# Tuning a minibinder against a haloacid dehalogenase

The target is a type II haloacid dehalogenase from Acidimicrobiales, possibly a single domain of it. The site is a stretch of helices and loops, faced by the first and third helices of a 94-residue minibinder.

Target sequence: MIVFDMNETTLDLAPVRAAVDSVAPDAGGFTVFFQKLLQLSMSVSTTGMDFVAFSSLARHAFDAVVAAAGRRASDDEWAQVAEGFGQLEAYPDVVGGLERLRAAGHQTMALTNSEQAGVEAQCESAGLTHLFDHIVSVEAVSTYKPGPAPYLHAAQIAGVSPDRMWMVACHDWDLAGARAVGLNTAFIARPKMSYAPTYPAADLHVNDFGALADHLT

Starting binder: GRRFSRSERKAAFNPLADRYARIYSALRRFRRSSSSSSSSERELASIEREAAELIAALERAVRELGGSFAGLQPVITDSLRDALREAQAALRAQ

Backbone model:
């Protein structure tokens, strides 16, 4: 079983980046937006708060970025960002890499912080639905990555021990969460992504899904 | 068994997942830093007791909350037993 992170790992967030940077172009607009979104998801999960949907956290993160620029975000500006999440494409290496892994007998799963309906629609729009045996949102366990529940839920669905599973992500913190519950880890070095030396090295460090498939087939 | 809401199952699942991750991480740290001292033997015995308690809690969850936990039981149980065997082997190799 190979489990894939979606946002920025499998699905290119360029449409969301373009929308956020057009509205809040100041230093690191999309980068600050996405970091704030992740900070909110981690904070909600670690402080014992009721679960808040990822799309609501994304709106709150967007409002915070625009407020830091000295103004209030409009509903139309948010609608542009939200539309961007509906226009995601897979990175060029993804389809071929997933096909090779599946042909070698691996089962494949998407595991995402995004809502279930959202990731299903994104996979359908990107032509990925047939390349995943399971498309899974953390919504099912009402807590966000990198907490342990999402990864153990993936193991439960797969019906195998975590040490027979792989987590694939361009985010070092996601791999840290998976490693903490016993998954093998593969870092995908997407453009502008780095692996902090704070974390133990991933079991594999590769540049794309093609290189991932070279190691796992 | 009785059907439980998604919310009720999540409330039972997440604490078990948190306990598992703490125990699994403790076993990994033990393997990296283990020595053949009486202190290391006591530390491993403590982790073994926590693992046994978690396995028992999971067995209760399967009985009380039904089939959604039955799939989790072998995943957690096999993983903890394997990690314990590796930690025990690391201690003996010292």
């Amino acid at each position: 079983m190979i489990v894939f992170d979606m946002n920025e790992t499998t699905l290119d967030l360029a449409p969301v980046r373009a929308a956020v940077d057009s509205v809040a172009p100041d230093a690191g607009g999309f980068t600050v937006f996405f970091q704030k979104l992740l900070q909110l998801s981690m904070s909600v999960s670690t402080t014992g708060m009721d679960f808040v949907a990822f799309s609501s956290l994304a709106r709150h993160a967007f409002d915070a970025v625009v407020a830091a620029a000295g103004r209030r975000a409009s509903d139309d500006e948010w609608a542009q960002v939200a539309e961007g999440f509906g226009q995601l494409e897979a990175y060029p290496d993804v389809v071929g890499g997933l096909e090779r892994l599946r042909a070698a007998g691996h089962q494949t799963m998407a595991l995402t912080n995004s809502e279930q309906a959202g990731v299903e629609a994104q996979c359908e729009s990107a032509g990925l639905t047939h390349l995943f045996d399971h498309i899974v949102s953390v919504e099912a366990v009402s807590t966000y990555k990198p907490g342990p529940a999402p990864y153990l839920h993936a193991a439960q669905i797969a019906g195998v021990s975590p040490d027979r599973m792989w987590m694939v992500a361009c985010h070092d913190w996601d791999l840290a969460g998976a490693r903490a519950v016993g998954l093998n880890t593969a870092f995908i070095a997407r453009p502008k992504m780095s692996y902090a030396p704070t974390y133990p090295a991933a079991d594999l460090h590769v540049n794309d899904f093609g290189a991932l498939a070279d190691h796992l087939t | 068994g009785r059907r439980f809401s998604r919310s009720e199952r999540k409330a039972a699942f997440n604490p078990l997942a948190d306990r598992y991750a703490r125990i699994y991480s403790a076993l990994r740290r033990f393997r990296r830093s283990s020595s053949s001292s009486s202190s290391s033997e006591r530390e491993l015995a403590s982790i073994e007791r926590e693992a046994a308690e978690l396995i028992a809690a999971l067995e209760r969850a399967v009985r009380e909350l039904g089939g959604s936990f039955a799939g989790l039981q072998p995943v957690i149980t096999d993983s903890l037993r394997d990690a314990l065997r590796e930690a025990q082997a690391a201690l003996r190799a010292q």

Binder helix 1 runs past the target's Val141, Pro148, Leu152 and Val181, while helix 3 lies near the target's Gln156 and Pro162. Nothing here is measured: structures are computed, and the effect of each swap is inferred from them. Each round starts from the incumbent, the best design so far.

## Round 1: F13Y

The binder's Phe13 rests against the target's Val141, Ala149, Leu152 and His153. True or false: F13Y strengthens binding?

False; predicted binding is essentially unchanged. Tyrosine keeps only the Ala149 contact, which suggests that the interface depends little on how this ring fits. The incumbent stays.

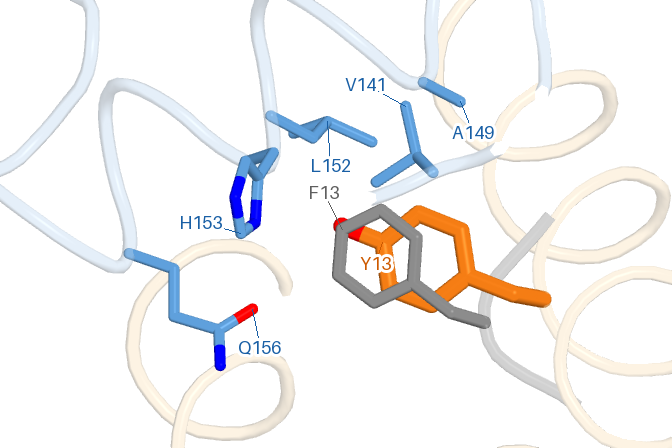
F13Y near target Val141, Ala149, Leu152 and His153, with the old side chain gray, the new one orange and target residues blue. Here and below, any dashes link polar atoms that lie close in one sampled model; only those that persist from model to model count as bonds in the text.

## Round 2: A90I

The binder's Ala90, in helix 3, has no lasting contact with the target. Is A90I enhancing, neutral or detrimental?

Neutral, by prediction. Isoleucine does not reach the target either, so its extra bulk presumably has nothing to offer. Ala90 remains.

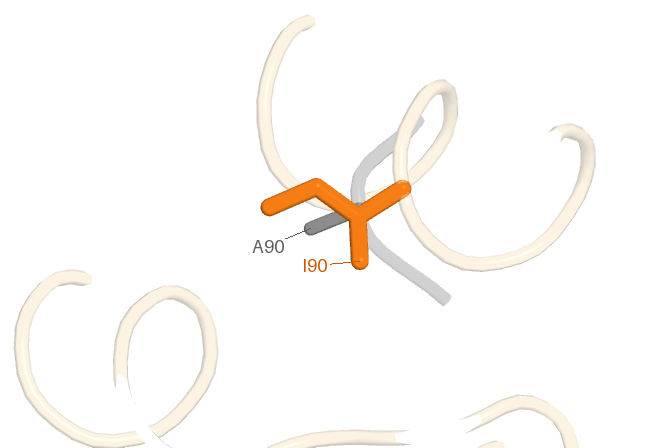
A90I, with no target residue close enough to draw.

## Round 3: Y20I+R28E

The binder's Tyr20 lies on target Leu152 and Val181 and hydrogen-bonds to the Val181 backbone. Binder Arg28 leans on target Arg179 and bonds to its backbone, despite their like charges. Is Y20I+R28E tighter or looser than the incumbent?

Far looser in the model, so it is dropped. Glu28 forms a salt bridge with Arg179, but Ile20 keeps only Leu152. A short aliphatic side chain may be unable to replace tyrosine's reach to Val181, though neither swap is tested alone.

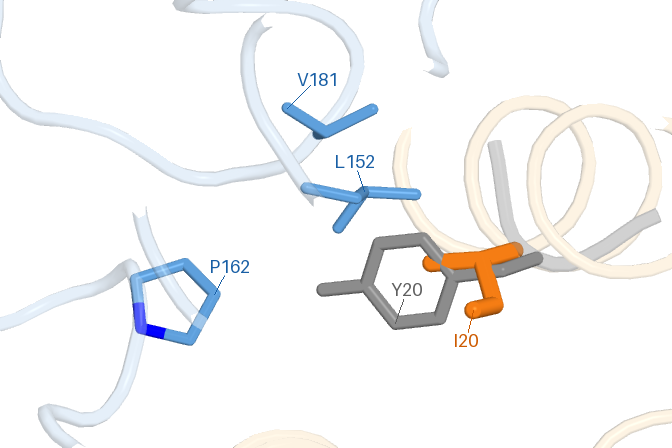
Y20I near target Leu152, Pro162 and Val181.

## Round 4: S79Q

The binder's Ser79 only grazes target Ser161 and Pro162. True or false: S79Q improves binding?

False; computed binding hardly moves. The longer glutamine reaches target Pro162 and Asp163, while binder Val75 trades target Ala155 for Val160. This polar contact seems to add little, and Ser79 stays.

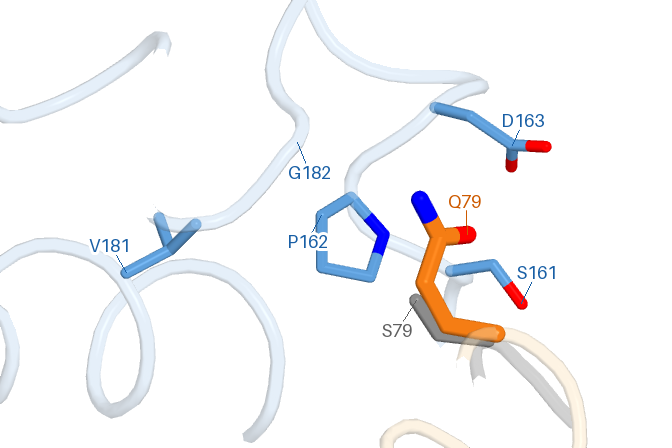
S79Q near target Ser161, Pro162 and Asp163.

## Round 5: A17I+L72Q

The binder's Ala17 sits against target Pro148 and Ala149, and its Leu72 against target Gln156. Is A17I+L72Q enhancing, neutral or detrimental?

Detrimental, the model predicts, and the incumbent holds. Both new residues touch target Leu152, and Gln72 bonds to the target's Ala149 backbone. However, binder Phe13 loses Ala149 and binder Val75 loses Ala155. Bulk at 17 may shift the helix, or a polar group at 72 may fit poorly; this pair cannot tell us which.

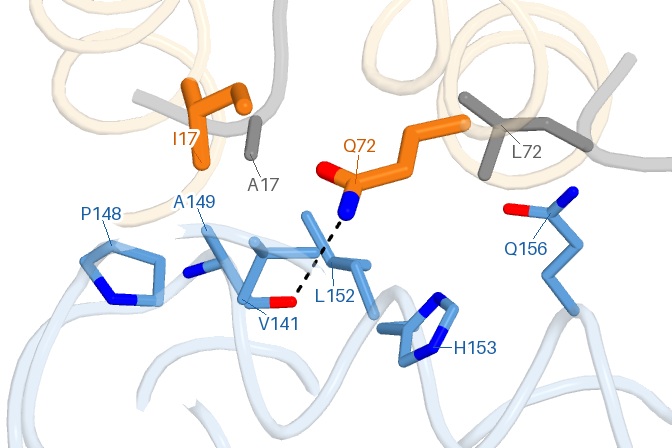
A17I+L72Q near target Pro148, Ala149, Leu152 and Gln156.

## Round 6: A21M

The binder's Ala21 touches target Pro148. Does A21M give a tighter or a looser binder?

Neither; predicted affinity matches the incumbent, which stays. Methionine extends to target Ala180 and Val181, and binder Arg6 gains a salt bridge with target Glu139. There is apparently room here, but no reward for filling it.

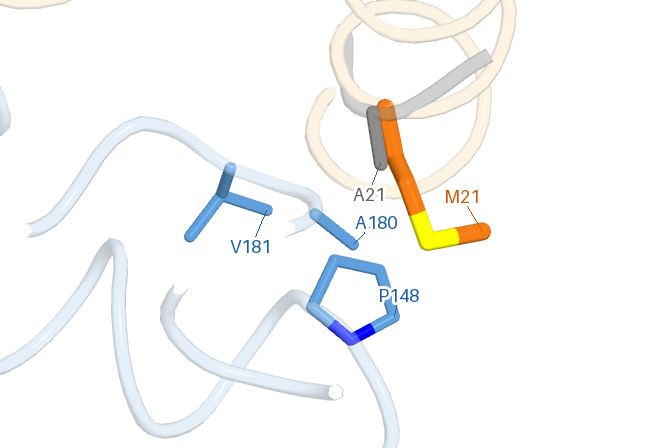
A21M near target Pro148, Ala180 and Val181.

## Round 7: A17H+V75L

The binder's Ala17 meets target Pro148 and Ala149, while its Val75 meets target Ala155 and Pro162. True or false: A17H+V75L strengthens binding?

False; predicted binding is far weaker, and the pair is discarded. The model cannot place the binder with confidence, leaving no contacts to interpret. As in round 5, a setback accompanies a larger residue at 17, which hints at crowding, although Leu75 could also be responsible.

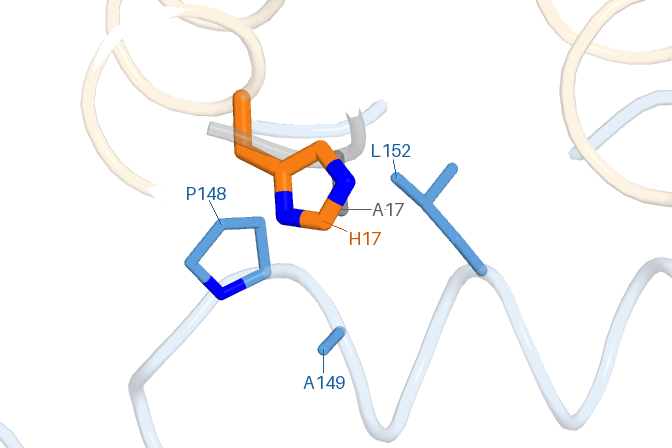
A17H near target Pro148, Ala149 and Leu152.

## Round 8: L72I

The binder's Leu72 rests on target Gln156. How should we classify the effect of L72I on affinity?

As neutral in the model. Isoleucine keeps Gln156 and adds target Leu152, while binder Val75 slips off target Ala155. The two similar side chains appear interchangeable, and leucine is retained.

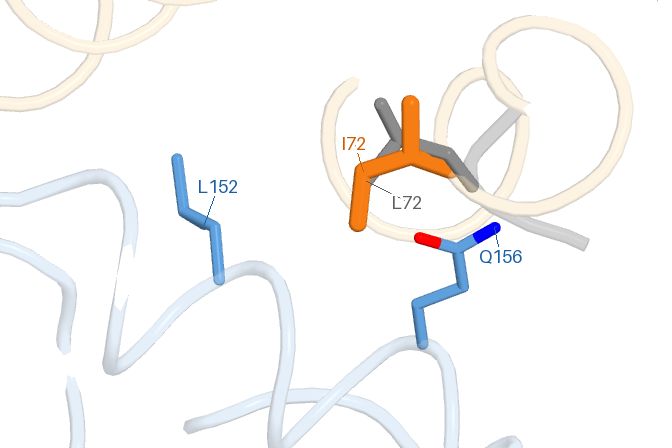
L72I near target Leu152 and Gln156.

## Round 9: R6K+Y24F

The binder's Arg6 just brushes target Ala140, and its Tyr24 covers target Val181 and Gly182. Is R6K+Y24F tighter or looser?

Neither, as computed, so the incumbent stands. Lys6 makes no persistent contact, and Phe24 covers the same residues as tyrosine. The hydroxyl at 24 looks dispensable.

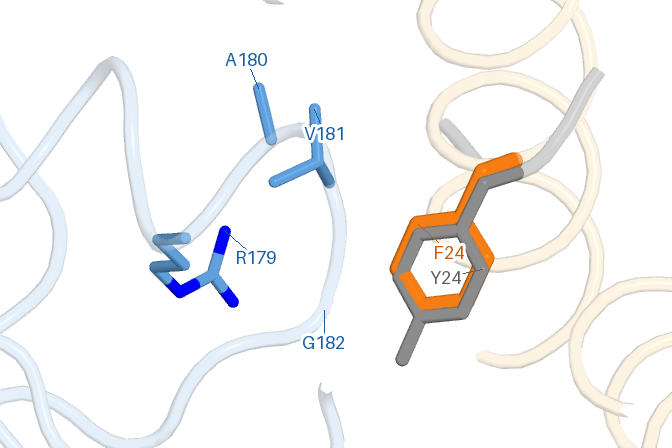
Y24F near target Arg179, Val181 and Gly182.

## Round 10: R28K

The binder's Arg28 lies against target Arg179 and bonds to its backbone. True or false: R28K tightens binding?

False; the prediction is about the same, and Arg28 stays. Lysine lets go of the target, and binder Arg32 is no longer close to Arg179. Reduced repulsion may offset the lost bond, or both may matter little.

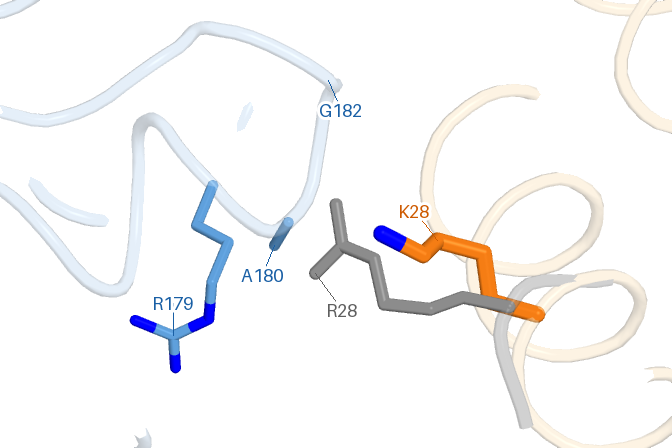
R28K near target Arg179, Ala180 and Gly182.

## Round 11: F13S

Return to the binder's Phe13, set against target Val141, Ala149, Leu152 and His153. Is F13S enhancing, neutral or detrimental?

Neutral, by prediction, although serine keeps none of those contacts. The contacts do not explain this, but the result agrees with round 1: a residue can look central and still be replaceable. Phe13 remains.

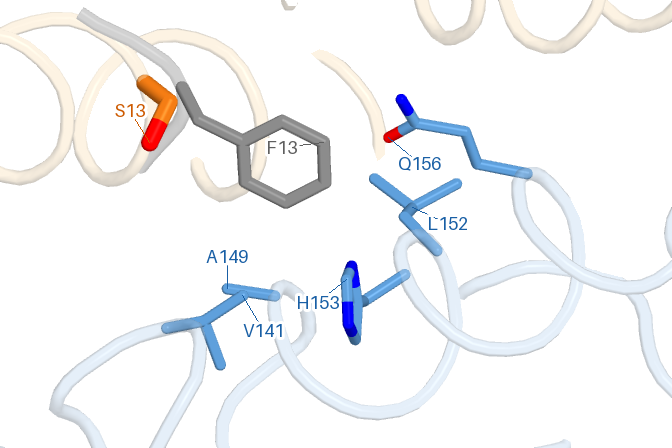
F13S near target Val141, Ala149, Leu152 and His153.

## Round 12: R28M

R28M removes the charge from binder Arg28, which touches and hydrogen-bonds to target Arg179. Is this variant tighter or looser?

Neither; modelled affinity is level with the incumbent, which stays. Like lysine, methionine makes no lasting contact. Arg28 therefore seems optional, which shifts suspicion for round 3 toward Y20I without clearing glutamate.

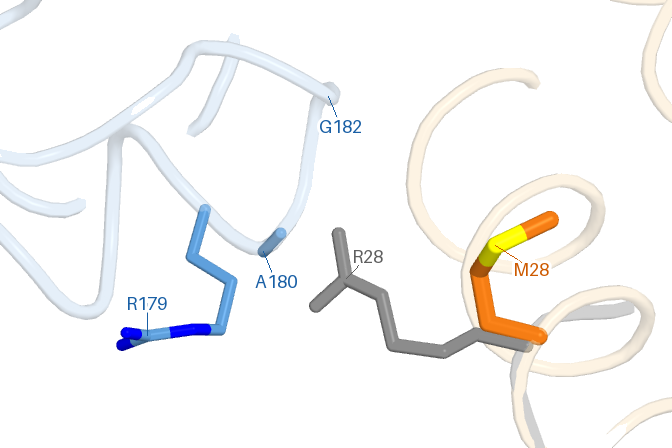
R28M near target Arg179, Ala180 and Gly182.

## Round 13: F69A+L72F

The binder's Phe69 has no regular target contact, and its Leu72 touches target Gln156. True or false: F69A+L72F improves binding?

False; predicted binding is essentially unchanged, and neither swap is kept. Ala69 stays clear of the target and Phe72 still meets Gln156. Binder Val75 moves from target Ala155 to Gly159 and Val160, and binder Tyr20 loses its hydrogen bond. That bond alone is thus probably not essential.

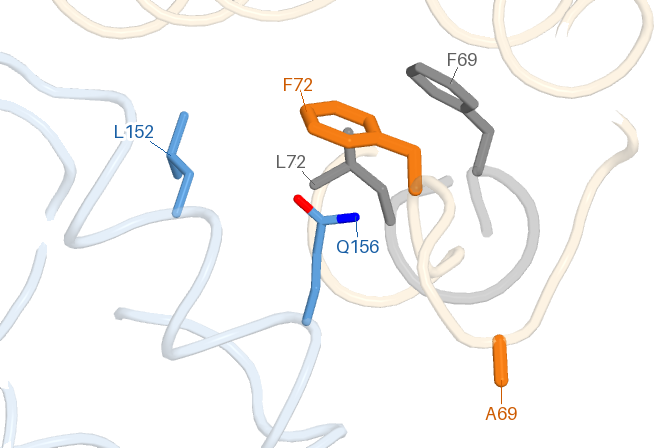
F69A+L72F near target Leu152 and Gln156.

## Round 14: K10I

The binder's Lys10 rests on target Ser142. Is K10I enhancing, neutral or detrimental?

Enhancing, the model predicts, and this design becomes the incumbent. Isoleucine keeps Ser142 and adds target Val141, plausibly because a branched nonpolar side chain suits valine better than a flexible, charged one does. Binder Arg6 also bonds to the target's Glu139 backbone, and binder Val75 gains target Gly159 and Val160.

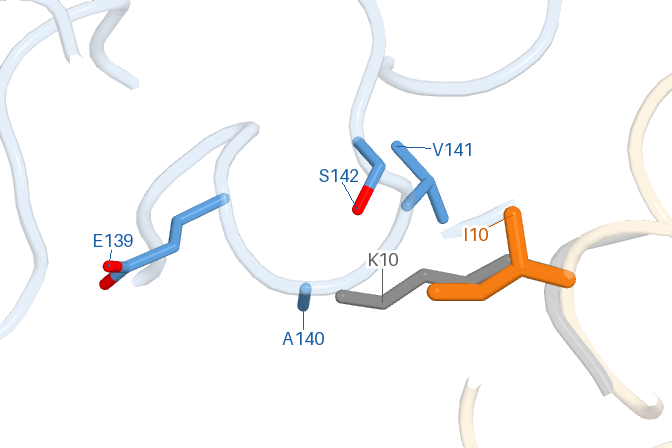
K10I near target Glu139, Ala140, Val141 and Ser142.

## Round 15: D18L

The binder's Asp18 only skims target Pro148. Relative to the incumbent, is D18L tighter or looser?

Looser, by prediction, so Asp18 stays. Leucine does settle on Pro148, but binder Leu72 loses target Gln156 and binder Val75 loses target Gly159 and Val160. The local gain may tilt the binder at the expense of helix 3.

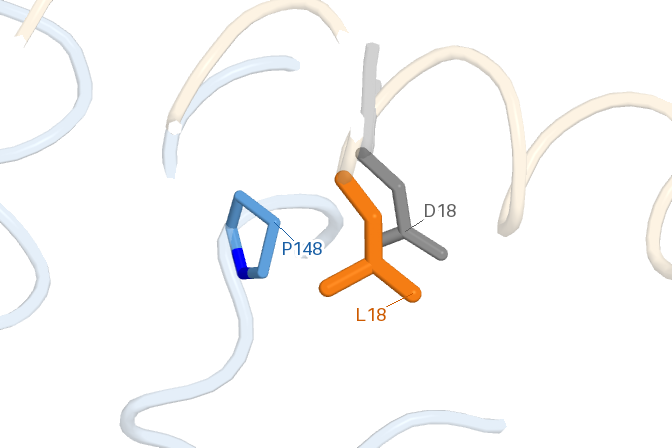
D18L near target Pro148.

## Round 16: V75I

The binder's Val75 now touches target Gly159, Val160 and Pro162. True or false: V75I strengthens binding?

True; predicted binding improves, giving a new incumbent. Isoleucine reaches target Ala155 while holding Gly159 and Pro162, though Val160 drops away. Its extra carbon probably fills this nonpolar spot better while preserving valine's branching.

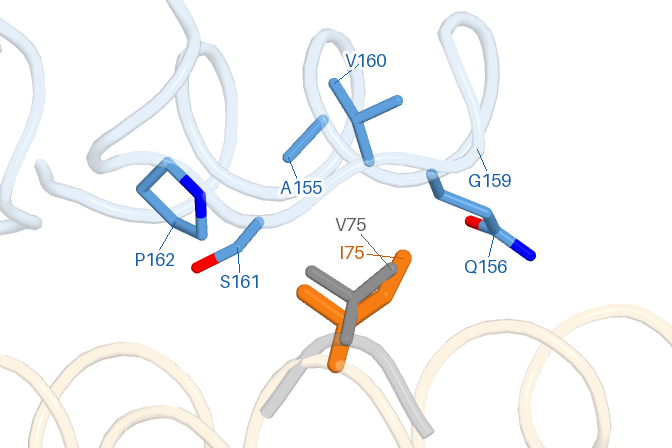
V75I near target Ala155, Gly159, Val160 and Pro162.

## Round 17: N14L+A70V

The binder's Asn14 hydrogen-bonds to the target's Val141 backbone, while its Ala70 has no steady contact. Is N14L+A70V enhancing, neutral or detrimental?

Enhancing, as computed, and both swaps join the incumbent. Leu14 gives up the bond and lies on target Thr143, while binder Ser68 loses its backbone bond to target Gln156. Val70 stays off the target, making nonpolar packing at 14 the likelier cause, though the swaps are not separated.

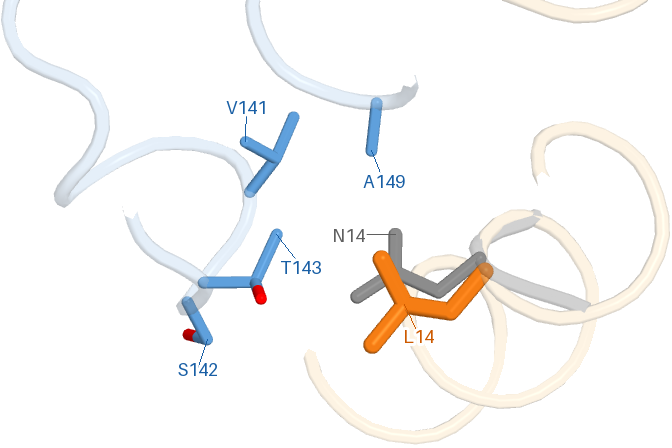
N14L near target Val141, Ser142 and Thr143.

## Round 18: L14N+E86D

The binder's Leu14 sits on target Thr143, and its Glu86 makes no lasting contact. Is L14N+E86D tighter or looser?

Looser in the model, so the incumbent holds. The hydrogen bonds of binder Asn14 and Ser68 return, binder Arg6 loses its bond to target Ala140, and Asp86 stays away from the target. With Val70 still present, this supports leucine at 14, although E86D could contribute.

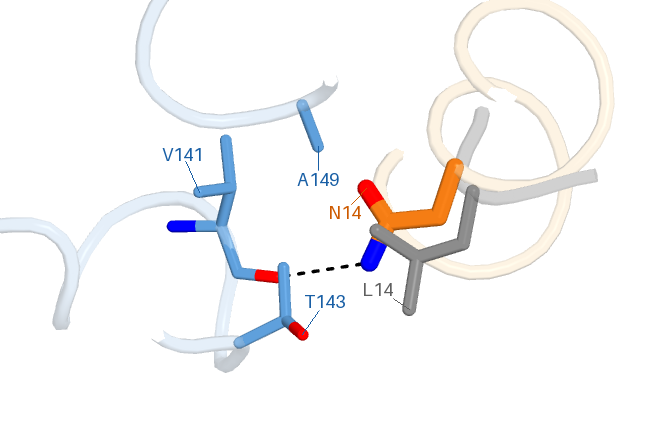
L14N near target Val141, Thr143 and Ala149.

## The resulting design

The best design carries K10I+N14L+A70V+V75I. It is predicted to bind far better than the start, with a confidently modelled interface.

Final binder: GRRFSRSERIAAFLPLADRYARIYSALRRFRRSSSSSSSSERELASIEREAAELIAALERAVRELGGSFVGLQPIITDSLRDALREAQAALRAQ

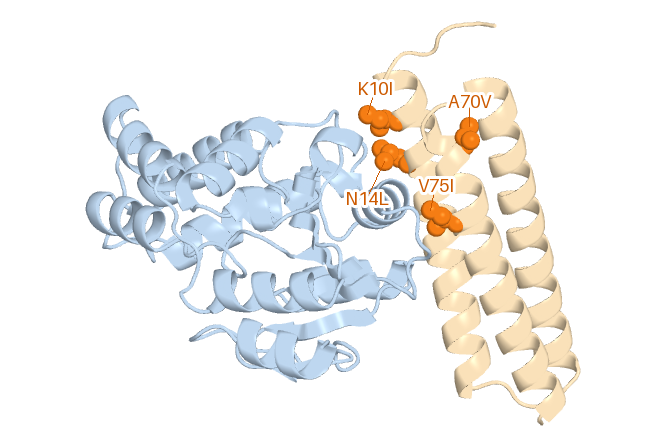
The final complex, with the target pale blue, the binder pale orange and side chains that differ from the start as orange spheres.

## What this target wants

The predictions favor well-fitted nonpolar side chains at particular binder positions: isoleucine at 10 against target Val141 and Ser142, isoleucine at 75 between target Ala155 and Pro162, and probably leucine at 14 on target Thr143. On evidence from paired swaps, they also favor a small residue at 17, facing target Pro148 and Ala149, and tyrosine at 20, spanning target Leu152 and Val181.

Binder positions 13, 21, 28 and 79 tolerate the single swaps tried, 24 accepts either tyrosine or phenylalanine, and 72 accepts several hydrophobic shapes. The predictions argue against leucine at 18 and, less certainly, against bulk at 17 or a short side chain at 20. Avoid chasing contacts for their own sake: added salt bridges and hydrogen bonds do not reliably improve predicted binding here.